Side-chain changes in a nanobody designed against the Gaiavirus minor tail protein

Target, the Gaiavirus minor tail protein (possibly a single domain of it): MRTRTLEVIAPITPDMEVDVLRWLNRESFEIMAEDRGLMVIDYIETELDPKTISRESRELMPDARWVEFKVVCKYQPEIEELLNQHLGRQDD

Starting nanobody, numbered sequentially along the chain: EVQLVESGGGLVQPGGSLRLSCAASGYTFSIDLMGWYRQAPGKGREFVAAISRGGRTLYADSVKGRFTISRDNSKNTVYLQMNSLRAEDTAVYYCAAGGFSRIATPYWGQGTQVTVSS

This is the structural model for those sequences.
């Protein structure tokens, strides 16, 4: 089994917090990962410092909190090239 | 870009049925999950149901047993069959779609009104 980390960054505004959390949560990521042959083994949410977000993005969504979702997955080596095609290559 | 167009809303009596459709177009290869949310007047947007690329489904407790989500992969279309409708199901129903991406916000449709009138 190989390990792959999927990283997703999303803006969360006060008026959309419930809807975004329902879409961007561990259960939803588990379902999406399973369809691509990935088994979720860890799930980490981290609130990012606004200074790490581009000025353009911050100006478009000034009230947003920025959250990084790290979804750590196991998968069979045989599907590596398919995953690279669909999700991009991992850094080596 | 992905565009979502909902249809099938309308006026129905309590106990009645409606079938909603949501057609996706554009770069649909990036979609891993499609679903439905609803918003009643003066309330927040509420999760209703979702379906994955592989056909796995999720339902809000308030609609389990009454609503069925399904998809037609050949048409990039998701359906919501709503049975045993109640007044509290009255809302604008929005289609949503999303997947893995580095910066993720779901794509949203413009909504279709469902009114259950007693």
């Amino acid at each position: 089994m190989r390990t792959r980390t999927l990283e997703v960054i999303a803006p969360i505004t006060p008026d959309m917090e419930v809807d975004v959390l329902r879409w961007l949560n561990r259960e939803s990521f588990e379902i999406m990962a399973e369809d691509r042959g990935l088994m979720v083994i860890d799930y980490i949410e981290t609130e990012l410092d606004p200074k790490t977000i581009s000025r353009e993005s911050r100006e478009l969504m000034p009230d947003a909190r920025w959250v990084e979702f790290k979804v750590v997955c196991k998968y069979q080596p045989e599907i590596e090239e398919l995953l690279n095609q669909h999700l991009g290559r991992q850094d080596d | 870009e992905v565009q979502l167009v909902e249809s099938g809303g309308g006026l129905v009596q309590p106990g009645g049925s409606l079938r909603l459709s949501c057609a996706a177009s554009g770069y649909t290869f990036s979609i891993d999950l499609m679903g439905w949310y609803r918003q009643a007047p003066g309330k927040g947007r509420e999760f209703v149901a979702a379906i994955s690329r592989g056909g796995r489904t999720l339902y809000a407790d308030s609609v389990k047993g009454r609503f069925t989500i399904s998809r037609d992969n050949s048409k990039n279309t998701v359906y919501l069959q709503m049975n045993s409708l109640r007044a509290e199901d009255t809302a604008v129903y929005y289609c949503a779609a999303g997947g893995f991406s580095r910066i993720a916000t779901p794509y949203w449709g413009q909504g279709t009104q469902v009114t259950v009138s007693s």

All structures and effects on binding described here are computed predictions, not measurements.

The first design combines L58E and F100H and ranks lower than the starting nanobody, which remains the parent. In the parent, Leu58 of CDR2 lies against the target's Glu27 and Ile31, while Phe100 of CDR3 sits among the target's Leu6, Phe29, Met32, Ala33 and Leu87. The variant cannot be placed reliably. An acid beside Glu27 and a more polar ring in a hydrophobic pocket are both plausible liabilities, but their effects cannot be separated.

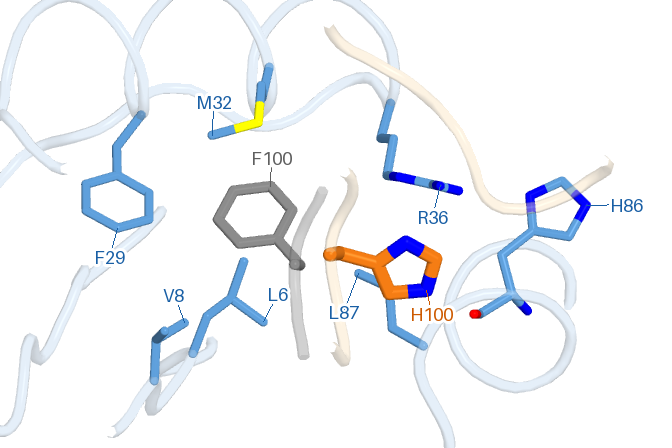
F100H laid onto the parent's pose near target Leu6, Phe29, Met32 and Leu87, with the old side chain gray, the new one orange and target residues blue. Dashes in these pictures mark polar contacts in a single prediction; only those that persist from model to model count as bonds in the text.

F100R, made alone, also ranks lower and is dropped. No dependable pose emerges for it. Arginine brings a charge to the nonpolar pocket that held the phenyl ring, close to the target's Arg36, so the cost probably comes from poorer packing and from burying that charge.

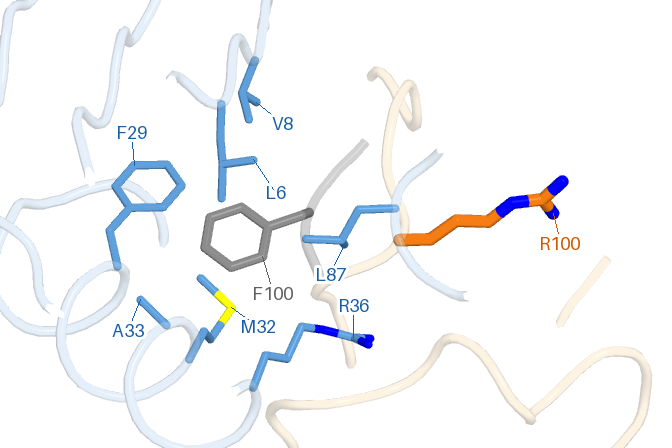
F100R laid onto the parent's pose, with target Leu6, Phe29, Met32, Arg36 and Leu87.

With L58R the rank is essentially unchanged, and the parent is kept. Arg58 maintains contact with the target's Ile31 and forms a salt bridge with Glu27, which leucine merely touched. The ion pair brings no evident gain, perhaps because pairing the charges only repays the cost of taking them out of water.

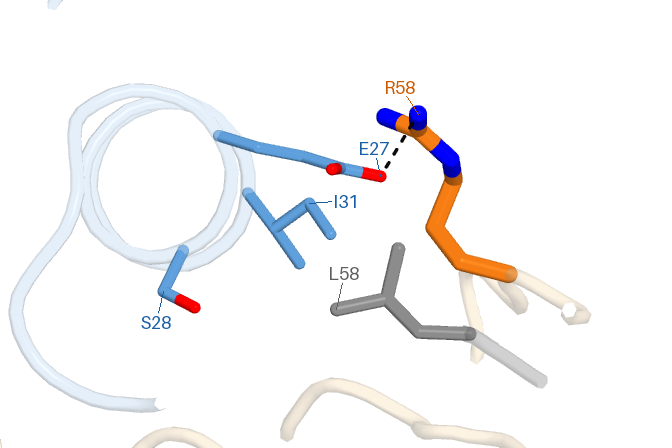
L58R with target Glu27, Ser28 and Ile31.

F100W ranks about level with the parent and is not adopted. Tryptophan preserves the contacts of phenylalanine and reaches further, to the target's Val8 and Val71. Elsewhere, the nanobody's Phe47 comes against the target's Asp19. The pocket appears to accept a larger aromatic ring without rewarding it.

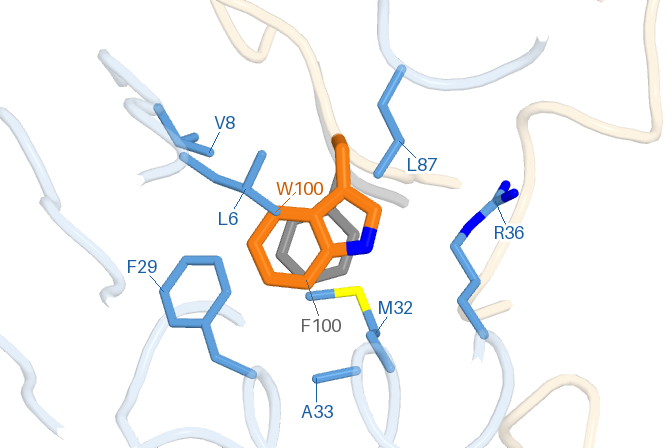
F100W with target Leu6, Val8, Phe29, Met32 and Leu87.

In CDR1, F29L makes no appreciable difference to the rank and is set aside. The nanobody's Phe29 touches the target's His86, whereas the position of the leucine is uncertain. The result suggests that this contact does not depend on an aromatic ring, or contributes little.

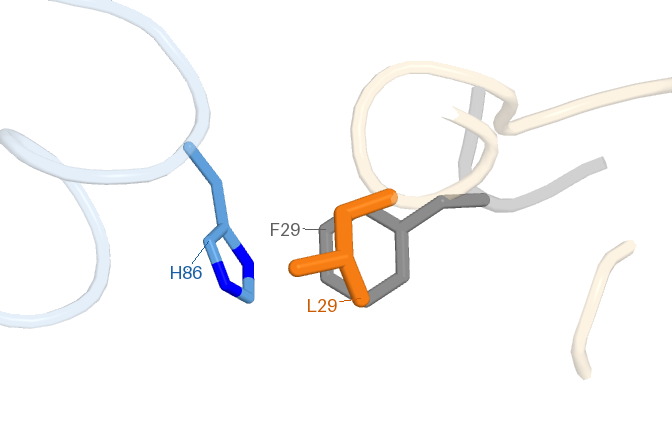
F29L with target His86.

The design carrying L33W and R102K ranks alongside the parent, which stays in place. Leu33 of CDR1 rests against the target's Trp23 and Met32, and Arg102 of CDR3 has no consistent partner. One change enlarges a hydrophobic side chain and the other conserves a charge. The pair seems tolerated, although the modelled complex is too uncertain to show how the tryptophan fits.

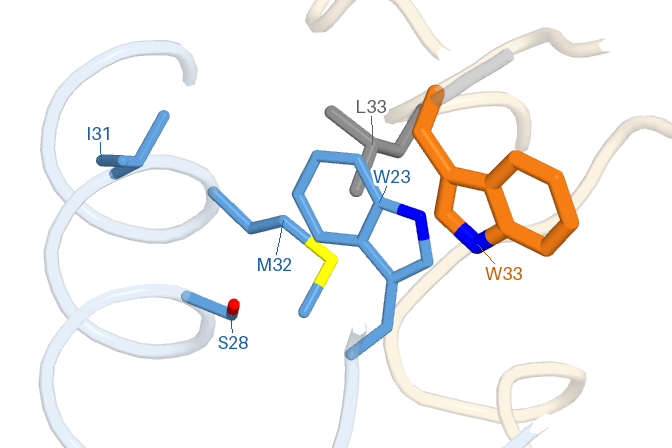
L33W with target Trp23, Ser28, Ile31 and Met32.

D32Y together with A97V ranks lower and is discarded. The parent's Asp32 contacts the target's Met32 and forms a salt bridge with Arg36, while Ala97 in CDR3 only grazes the target's Trp23. Tyrosine cannot supply the ion pair, which may explain the decline. The variant has no trustworthy pose, however, and the bulkier valine could also contribute.

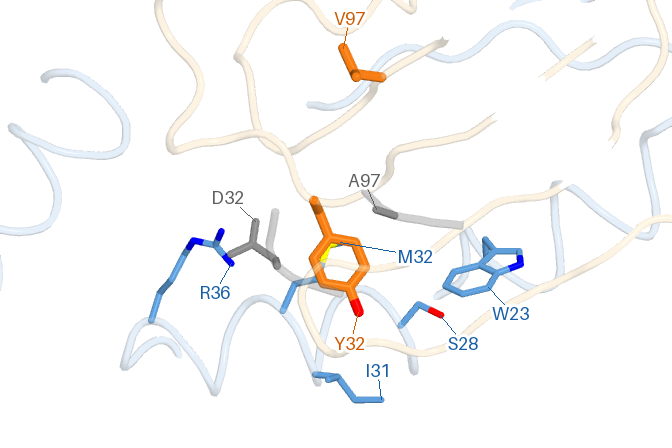
D32Y and A97V with target Trp23, Ile31, Met32 and Arg36.

Pairing D32A with S101G likewise gives a lower rank, and neither is kept. Alanine removes the carboxylate that faces the target's Arg36, and glycine may loosen CDR3 at a position with no stable target contact. The binding mode is again unresolved. That both a large and a small replacement of Asp32 accompany a decline points to the salt bridge, though neither design isolates it.

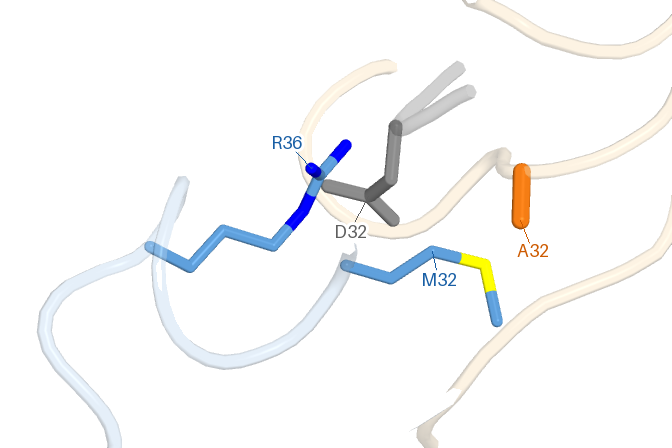
D32A with target Met32 and Arg36.

P106V leaves the rank about where it was, so the parent is retained. Pro106 in CDR3 makes only glancing contact with the target's Trp23, and the contacts of the valine cannot be assigned with confidence. In this parent, exchanging one small nonpolar residue for another appears to matter little.

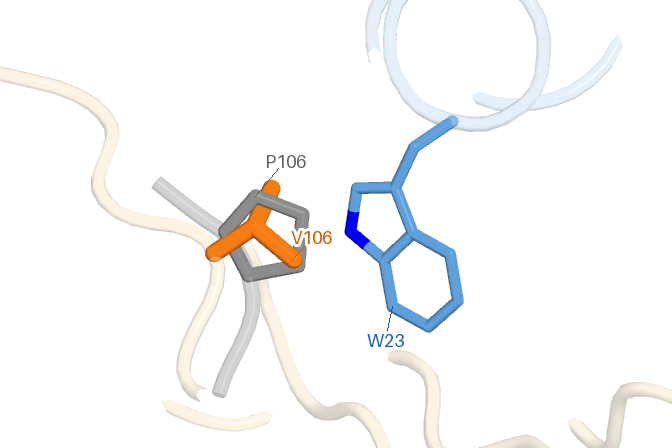
P106V with target Trp23.

A design with L33F and R53S ranks lower and is not carried forward. Leu33 lies against the target's Trp23 and Met32. Arg53 of CDR2 leans on the target's Asp35 and hydrogen-bonds to it through the backbone, but also sits near the like-charged Arg36. Serine gives up both side-chain reach and charge. With no reliable pose the cause remains open, and size at position 33 is a weak explanation, since tryptophan was tolerated there.

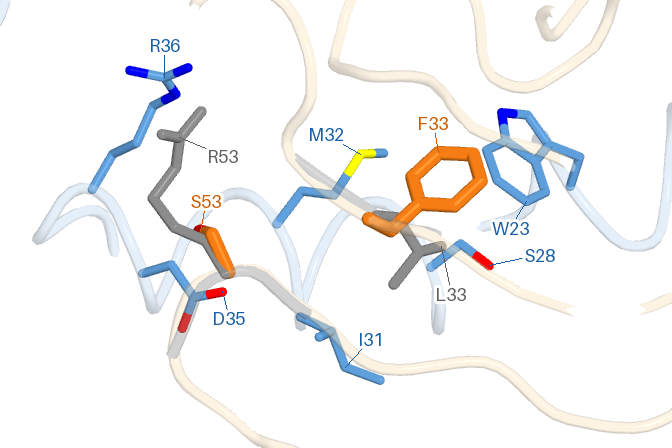
L33F and R53S laid onto the parent's pose, with target Trp23, Met32, Asp35 and Arg36.

G98W ranks much the same as the parent and is not retained. Gly98 of CDR3 just brushes the target's Trp23. A large ring might be expected either to add packing or to clash, but the variant's placement is uncertain and the contacts do not explain the neutral result.

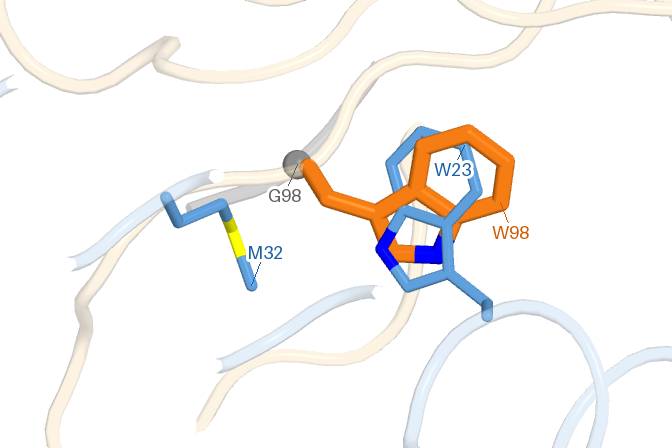
G98W laid onto the parent's pose, with target Trp23 and Met32.

The combination of G98S and I103F ranks higher and becomes the parent. Ser98, like the glycine, touches the target's Trp23 only lightly. Phe103 settles against Ile9 on a target strand, where isoleucine had no lasting contact. In CDR2, the backbone hydrogen bond from Arg53 to the target's Asp35 is lost, as is the contact of Leu58 with Ile31. The new hydrophobic contact in CDR3 is a plausible source of the gain, but neither change is tested alone.

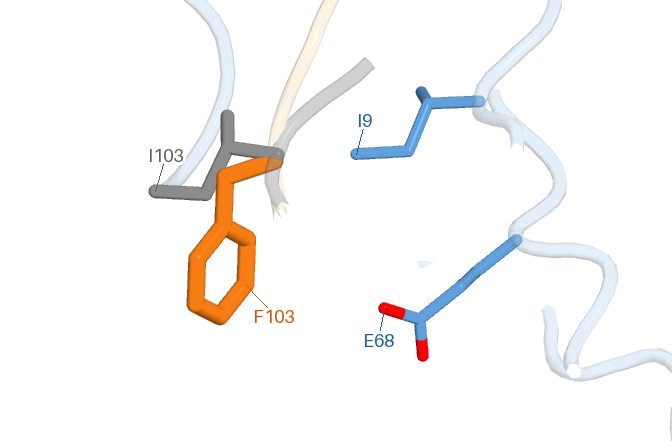
I103F with target Ile9 and Glu68, the old binder laid onto the new pose.

R56E ranks lower than this new parent and is dropped. Arg56 of CDR2 forms a salt bridge with the target's Glu27 and lies along Ile31. Although the variant's pose is not established, reversing the charge removes that ion pair and probably introduces repulsion from a helix face bearing Glu27, Glu34 and Asp35.

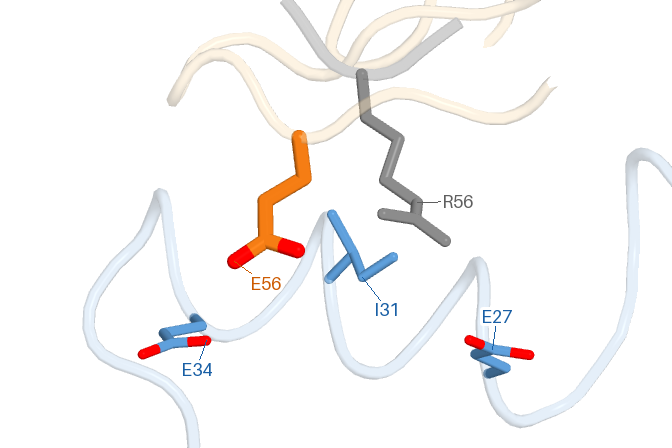
R56E with target Glu27, Ile31 and Glu34.

With R53Q the design ranks higher, and it takes over as the parent. Arg53 held a positive charge near the target's Arg36, whereas Gln53 is neutral and regains the backbone hydrogen bond to Asp35. The nanobody's Leu33 and Ser52 also come against the target's Ile31, and Arg56 against Glu34. Relief of repulsion may let CDR2 sit closer to the helix. The earlier R53S removed the charge too, but in another parent and alongside L33F, so it is unclear whether any neutral residue would serve.

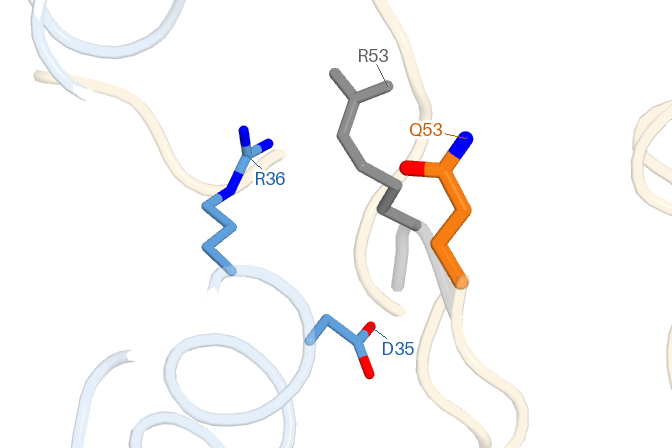
R53Q with target Asp35 and Arg36.

P106V, made again on the current parent, ranks higher and is kept. Pro106 by now rests on the target's Val20 and Trp23, and valine preserves these contacts while extending to Leu24. The branched side chain seems to fill this hydrophobic patch more fully. The same change was neutral when position 106 scarcely reached the target, suggesting that its value depends on how the surrounding loop is seated.

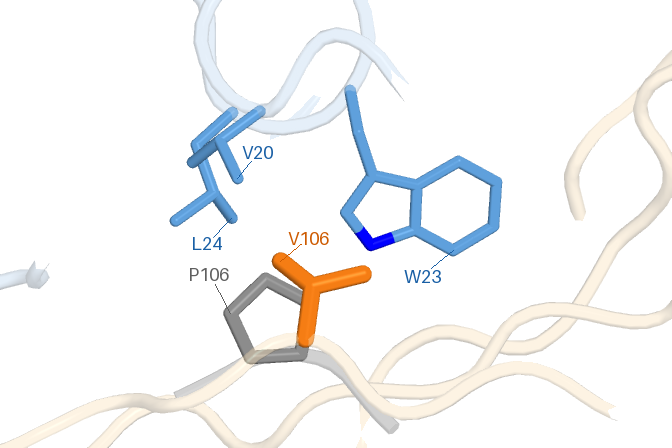
P106V with target Val20, Trp23 and Leu24.

S52D ranks far lower, and the parent stands. Ser52 of CDR2 touches the target's Ile31 and hydrogen-bonds to Asp35. In the variant the nanobody adopts a different pose, with Asp52 against the target's Trp23 and Met32. A likely reason is that a small hydrogen-bond donor has become a carboxylate facing another carboxylate, which would disfavor the original arrangement.

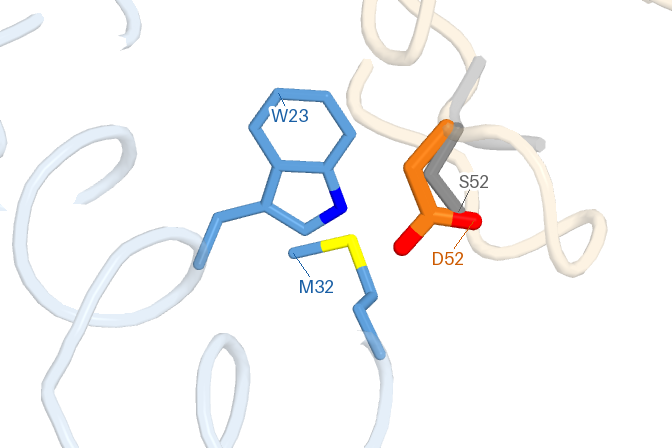
S52D with target Trp23 and Met32, the old binder laid onto the new pose.

The design with R102P and T105I ranks higher, and both changes are carried forward. Pro102 gives up the salt bridge that Arg102 had come to make with the target's Glu7, but keeps the main-chain hydrogen bond with Ile9. Ile105 rests against the target's Pro11, which threonine only skimmed. Nearby, the nanobody's Ser101 gains a hydrogen bond to the backbone of the target's Glu7, Ser98 closes on Trp23, and Ala104 meets Leu24. Proline may stiffen CDR3 in a shape that suits the strand while isoleucine adds nonpolar contact, though their shares are unknown.

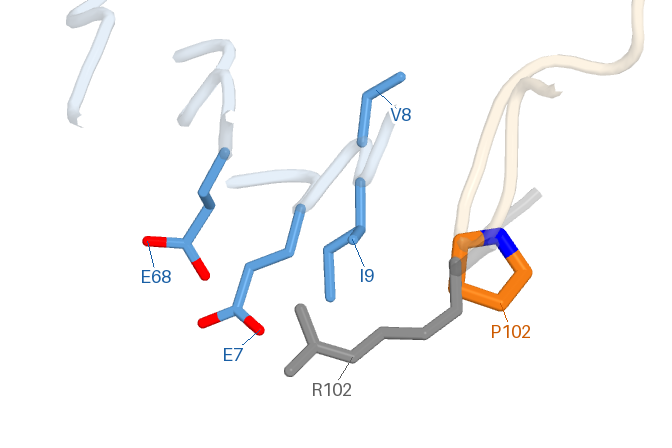
R102P with target Glu7, Val8, Ile9 and Glu68.

This last design is the best overall. It carries R53Q, G98S, R102P, I103F, T105I and P106V, ranks far higher than the starting nanobody, and has a confidently predicted interface.

Final nanobody: EVQLVESGGGLVQPGGSLRLSCAASGYTFSIDLMGWYRQAPGKGREFVAAISQGGRTLYADSVKGRFTISRDNSKNTVYLQMNSLRAEDTAVYYCAASGFSPFAIVYWGQGTQVTVSS

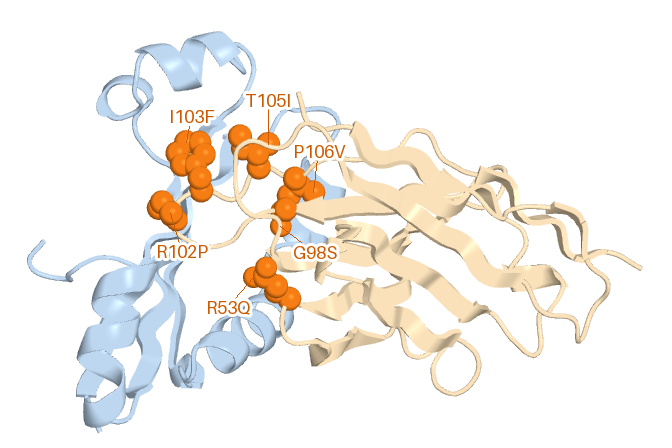
The final complex, with the target pale blue, the nanobody pale orange and the side chains that differ from the start as orange spheres.

The predictions favor a binder that covers the target's helical surface from Asp19 to Arg36 and lays CDR3 along the strand from Leu6 to Pro11. Position 100 prefers an aromatic residue, phenylalanine or tryptophan, in the pocket lined by the target's Leu6, Val8, Phe29, Met32 and Ala33. The nanobody's Ser101, Pro102 and Ala104 hydrogen-bond to the strand's backbone. The favored design also has nonpolar side chains at 103, 105 and 106, facing the target's Ile9, its Pro11 and the patch of Val20, Trp23 and Leu24, respectively, although only Val106 is credited by a single change. The nanobody's Leu33, Tyr37, Ala50, Ala96 and Ser98 surround Trp23, and its framework Arg45 pairs with the target's Asp19.

On the charged part of the helix, the predictions favor an acid at nanobody position 32 opposite the target's Arg36, a small hydrogen-bond donor at 52 beside Asp35, neutral glutamine at 53, and arginine at 56 near the target's acidic residues. Position 58 accepts leucine or arginine against the target's Glu27 and Ile31. The choices to avoid are acids at 52 or 56, arginine at 53 or 100 and, less certainly, loss of Asp32. Extra bulk alone, as with tryptophan at 98 or 100, brings no predicted benefit.